# Shaping a nanobody against a Hexamita inflata NADPH oxidoreductase

The target, NADPH oxidoreductase from Hexamita inflata, possibly a single domain of it: MKTIVVVFHPNPEQSVRNKILLDEIKKNKNVTIHMVSGPVQDVEAEKKLLNSFDRIVFQHPVYWYNVPAVGKAYMDTMLAKDGFAGKHFKVVNTTGGPKAAYGDASLLKNIWHAIGPYCGAKLEEQFIFFADDAPAAAAQLAAQLAK

The starting nanobody: QVQLVETGGGLVQPGGSLRLSCTASGFTFSDHSMNWVRQAPGKGLEWLSGIFWDGSITYYADSVKGRFTISRDNAKNTLYLQMNSLQPDDTAVYFCAKLPPGVISSGGYLELLDYWGQGTQVTVSS

The predicted pose of the binder on its target:
């Protein structure tokens, strides 16, 4: 499946967890990595870019149980009702806290259960890379994206 | 061997313009997104601009947006930076750098840039 990973991180060079994930998934030939650290500068070109992929992965750190500001701005600009029919969405998170701090992680997942279908996309299982997960757990994400 | 060679630097007066070129060899240029980075005297590296492998999308740091224009000619294996309205604070060594296959934008994250040119000096002074 032709996959774009849109990475929302205002300071990606300061994120050890994000770097671990990127180093692992960039080995996969069907994965294209798109780093977004500011506002979309050409909306029509960005729409054309996303439309050329089968799976769109939204990868971001968890800030206040949600997307960082750059990610919210991207979603406000790019997402639309029924605008992604026939596409797959997947969400990939890094956290600052350990797994125990998030319970069953429903607070991180519930908004995407609404967003995915509203955009007409099939939502894949969310991947959460907790602060206390072993670095080797990143291989699970690479395996999921190889499909 | 991957090689990136910057040319077009030099001395220019404030308010002036310069066009930098970066000639690429040793890889398939049209498969790689490209970036410009600079280093001012006594300062760290500053990402300036990026362009997709096919030229379809460009990005600019706020410090240069509206004054600098990135472009590429894939038939000539050449990356360009048109710099207008130059100011003394633009004095720096300017580098071109490439992304590996499969990474289409750096987001300003310099660690993703796998090969760098040796740089060309731009000096803005009266």

The site centres on a target strand, Val31 to Met35, flanked by loops and helices. The binder's CDR3 runs along this strand, while CDR2 meets a helix bearing the target's Ala45 and Leu49. Numbering is sequential along each chain, without an antibody scheme.

Every structure and every effect on binding here is computed, not measured. Each round makes one replacement in the template, the best binder so far.

## CDR3 along the strand and its flanks

Is the predicted effect of G102N on affinity positive, negative, or null? Positive. The binder's Gly102 has a backbone hydrogen bond with the target's Ile33. Asparagine keeps it and adds hydrogen bonds to the target backbone at Lys26 and Val31, probably helping because its amide reaches polar groups that glycine cannot. Asn102 joins the template.

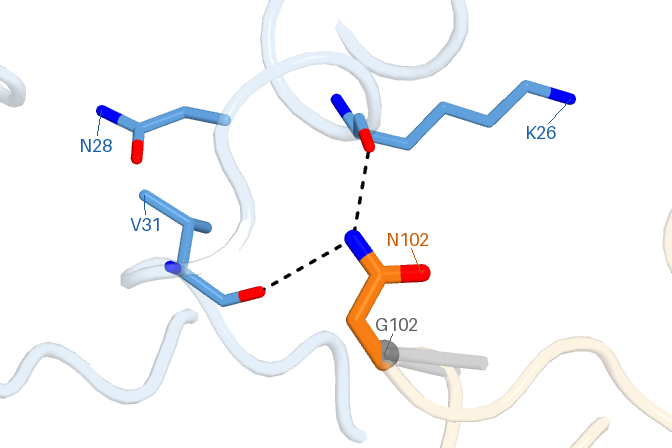
G102N beside Lys26, Asn28 and Val31, with the old side chain in gray, the new in orange and target residues in blue. Only one of the repeated predictions is pictured each time, with dashes for its possible hydrogen bonds; a bond that most other predictions lack is treated as absent in the text.

Which direction does modelled binding move with L110K? Nowhere much, so the template stays. The binder's Leu110 hydrogen-bonds through its backbone to the target's Glu13, whereas lysine forms a salt bridge with it. The cost of drawing both charges out of water may cancel their attraction.

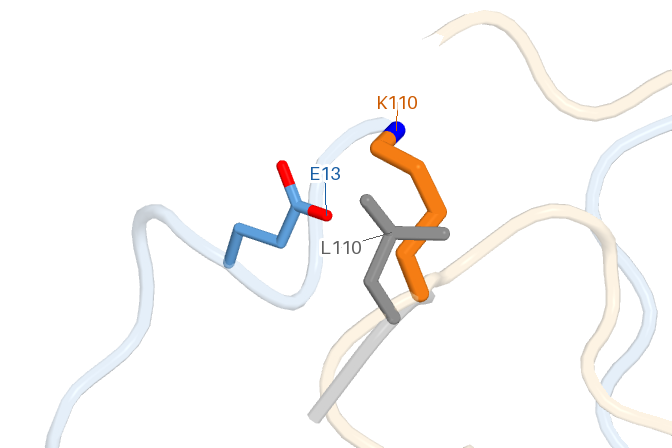
L110K with the target's Glu13.

How would you describe the expected impact of I104Y on binding? Strongly negative. Both residues rest against the target's Thr32, His34 and Leu49 and pair with the backbone of Ile33, and the binder's Tyr109 even gains contact with the target's Leu22. The contacts do not explain the loss, though a large ring may fit poorly here. Ile104 stays.

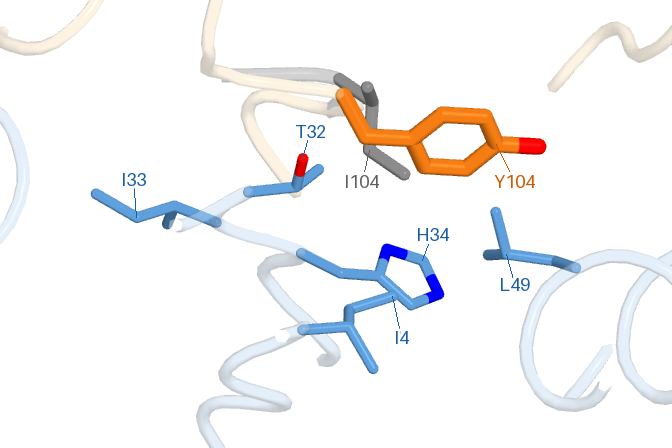
I104Y among the target's Thr32, Ile33, His34 and Leu49.

Does E111D raise predicted affinity, lower it, or leave it alone? It leaves it about the same. The binder's Glu111 touches the target's Lys19, while the shorter aspartate lies against Glu13, a like charge. Neither arrangement seems to matter much, and the template keeps glutamate.

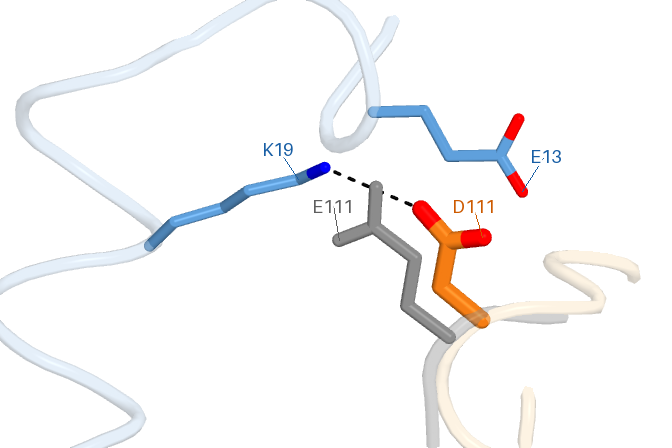
E111D with the target's Glu13 and Lys19.

Which way does computed binding go with V103Y? Sharply upward. The binder's Val103 touches only the target's Ile33, but tyrosine spans Ile33 and Met35, and covering more of this hydrophobic surface plausibly drives the gain. Elsewhere, the binder's Trp53 meets the target's Thr32, and its Tyr60 backbone hydrogen-bonds to the target's Gln41. Meanwhile its Ile104 leaves the target's Leu49, and its Glu111 nears the target's Glu13. Tyr103 joins the template.

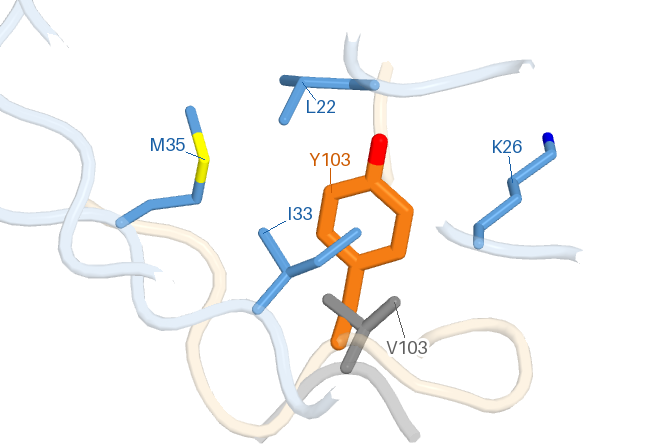
V103Y with the target's Leu22, Lys26, Ile33 and Met35.

## CDR2 against the helix

What impact on binding should we expect from I57V? A negative one, most likely. The binder's Ile57 leans on the target's Ala45 and Leu49, while valine, one carbon smaller, only grazes Ala45. The extra reach appears useful on this nonpolar face, so isoleucine remains.

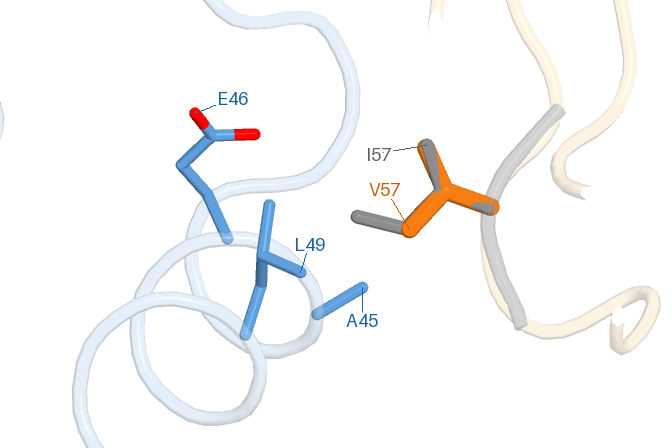
I57V with the target's Ala45, Glu46 and Leu49.

## CDR3 around the target's Met35 and Ser37

Is the modelled effect of G107T on affinity positive, negative, or null? Strongly negative. The binder's Gly107 backbone hydrogen-bonds to the target's Ser37. Threonine touches the target's Gly38 instead, and the whole binder shifts, with CDR2 picking up the target's Lys48 and the Tyr60 backbone losing its bond. The loop probably needs glycine's small size or unusual backbone angles, and Gly107 stays.

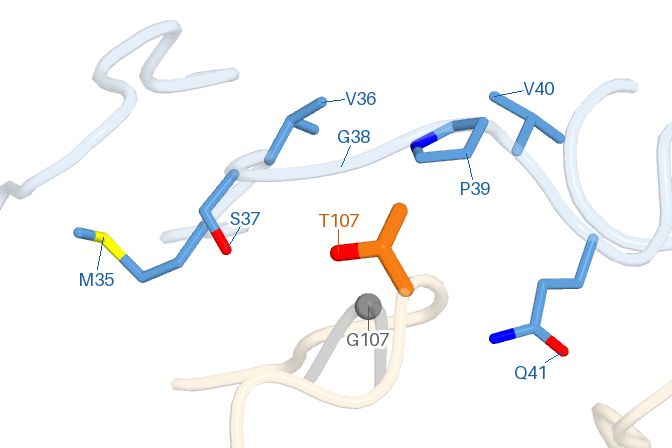
G107T along the target's Met35 to Gln41, with the old binder laid onto the new pose.

Where does predicted binding move with S106T? Far downward. Either residue only brushes the target's Met35, so the direct contact explains little. However, the binder's Phe52 and Tyr109 lose the target's His34 and Met35, respectively, suggesting that threonine's branch disturbs the loop. The template keeps serine.

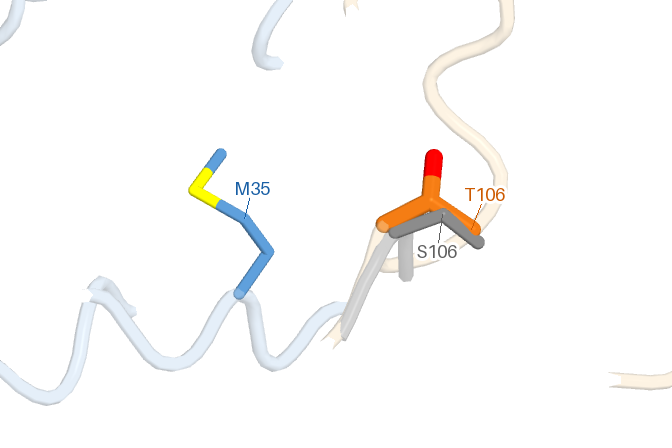
S106T with the target's Met35.

How would you describe the computed impact of Y103I on binding? Strongly negative. Isoleucine keeps the target's Ile33 but misses Met35. The binder's Trp53 also leaves the target's Thr32, and its Ile104 returns to the target's Leu49. This resembles the valine arrangement, supporting the idea that hydrophobicity is not enough without the ring's reach. Tyr103 stays.

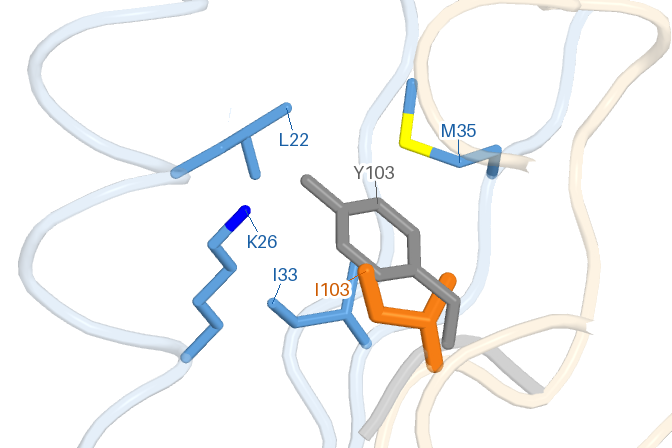
Y103I with the target's Leu22, Lys26, Ile33 and Met35.

Is L112V predicted to help affinity, hurt it, or do neither? Essentially neither. The binder's Leu112 touches the target's Met35, while valine makes no lasting contact. The binder also gains a backbone hydrogen bond from Gly107 to the target's Met35 and loses the bond from Asn102 to the target's Lys26. The leucine contact seems dispensable or compensated, and the template is unchanged.

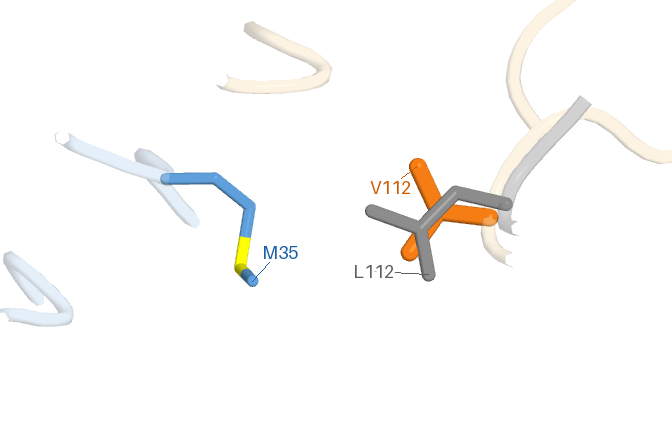
L112V with the target's Met35.

Which direction does modelled binding take with Y109W? Steeply downward. In the template, the binder's Tyr109 nestles against the target's Pro12, Met35 and Ser37 and hydrogen-bonds to the His9 backbone. Tryptophan loses that bond and the Met35 contact, while other contacts rearrange. Its bulk or its missing hydroxyl could be responsible, and tyrosine remains.

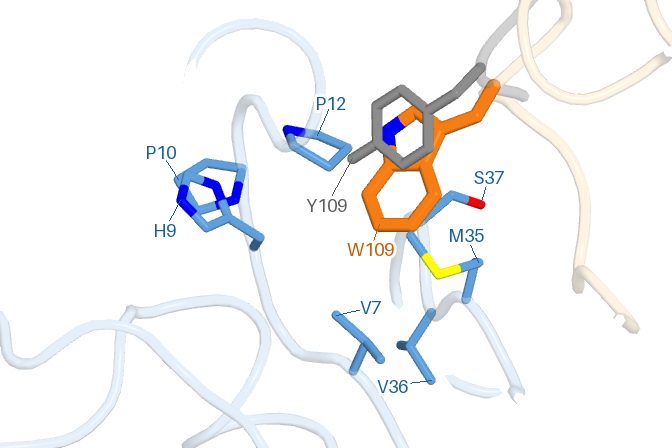
Y109W with the target's His9, Pro12, Met35 and Ser37.

## Across CDR2 and the far end of CDR3

What is the expected impact of S56V on binding? Negligible, most likely. The binder's Ser56 just skims the target's Ala45, and valine finds no steady partner. The position seems too peripheral for added hydrophobicity to pay, so serine stays.

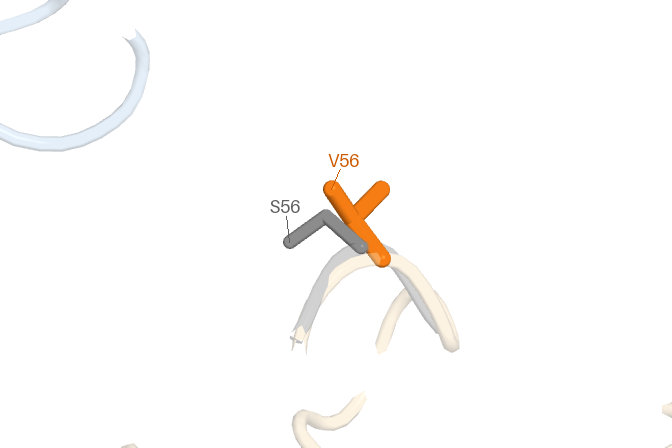
S56V, with no target residue close enough to draw.

Is the computed effect of L112K on affinity positive, negative, or null? Strongly negative. Leucine's contact with the target's Met35 gives way to glancing contacts with Leu22 and Met35. Since valine gives up Met35 harmlessly, the likelier problem is a charge beside these nonpolar residues. The binder's Phe52 also loses the target's His34. Leu112 stays.

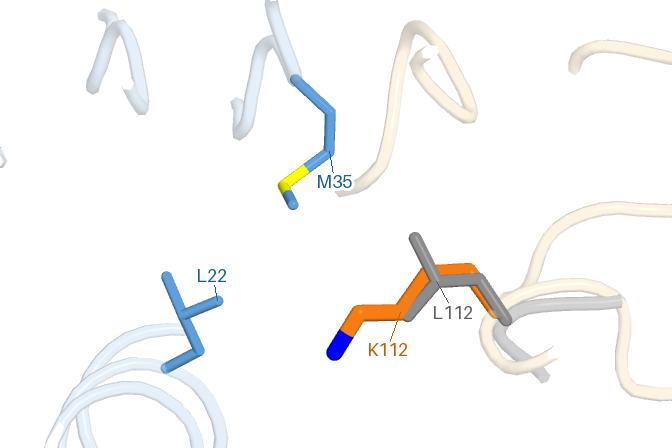
L112K with the target's Leu22 and Met35.

Which way does predicted binding move with Y59D? Downward. The binder's Tyr59 scarcely reaches the target's Gln41, while aspartate hydrogen-bonds to it. That bond may not repay the cost of partly removing a carboxylate from water, though the contacts alone do not settle this. The template keeps tyrosine.

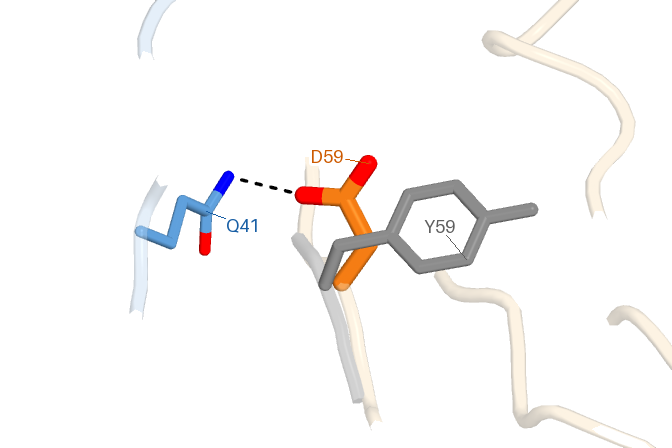
Y59D with the target's Gln41.

How would you describe the modelled impact of Y109F on binding? Strongly negative. Phenylalanine keeps the target's Pro12, Met35 and Ser37 and adds Val36, but cannot hydrogen-bond to the His9 backbone. Among other shifts, the binder's Phe52 and Ser105 lose the target's His34. Both replacements at this position lack the His9 bond, which points to the hydroxyl, and Tyr109 stays.

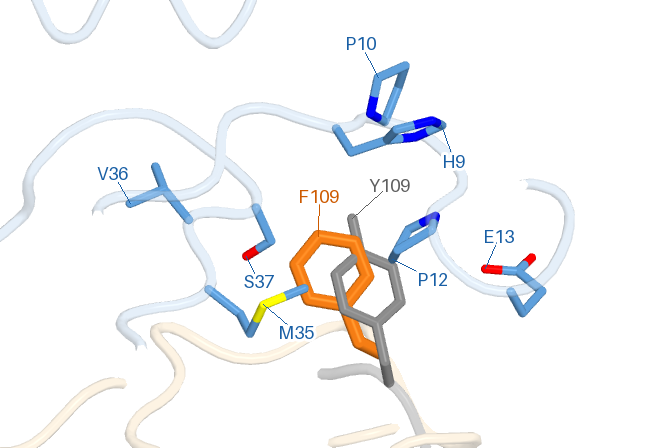
Y109F with the target's His9, Pro12, Met35, Val36 and Ser37.

## The whole interface

The best design is G102N/V103Y, with a confidently modelled interface and far better predicted binding than the start: QVQLVETGGGLVQPGGSLRLSCTASGFTFSDHSMNWVRQAPGKGLEWLSGIFWDGSITYYADSVKGRFTISRDNAKNTLYLQMNSLQPDDTAVYFCAKLPPNYISSGGYLELLDYWGQGTQVTVSS

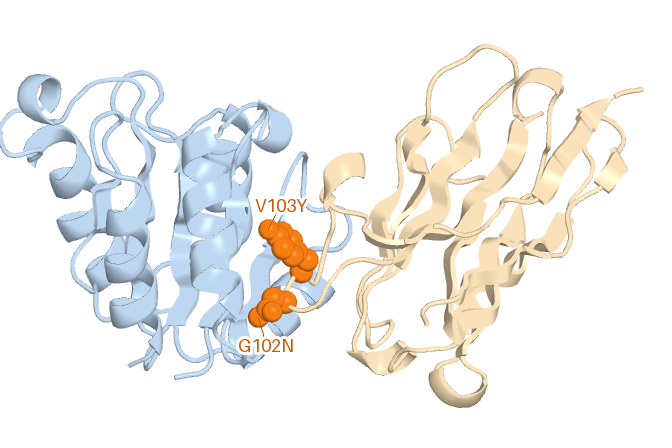
The final complex, with the target pale blue, the binder pale orange and the side chains of G102N/V103Y as orange spheres.

What, then, does this target want? The predictions favor a CDR3 that pairs with the target backbone at Ile33. On the binder, they favor an amide at 102 for further hydrogen bonds, a ring at 103 to cover the target's Ile33 and Met35, and tyrosine at 109 to reach the target's His9 backbone. Isoleucine suits both 104 on the strand and 57 on the helix.

They disfavor threonine in place of the binder's Ser106 or Gly107, tyrosine at 104, aspartate at 59 and lysine at 112. Binder positions 56, 110 and 111 tolerate the replacements tried, with no clear predicted gain.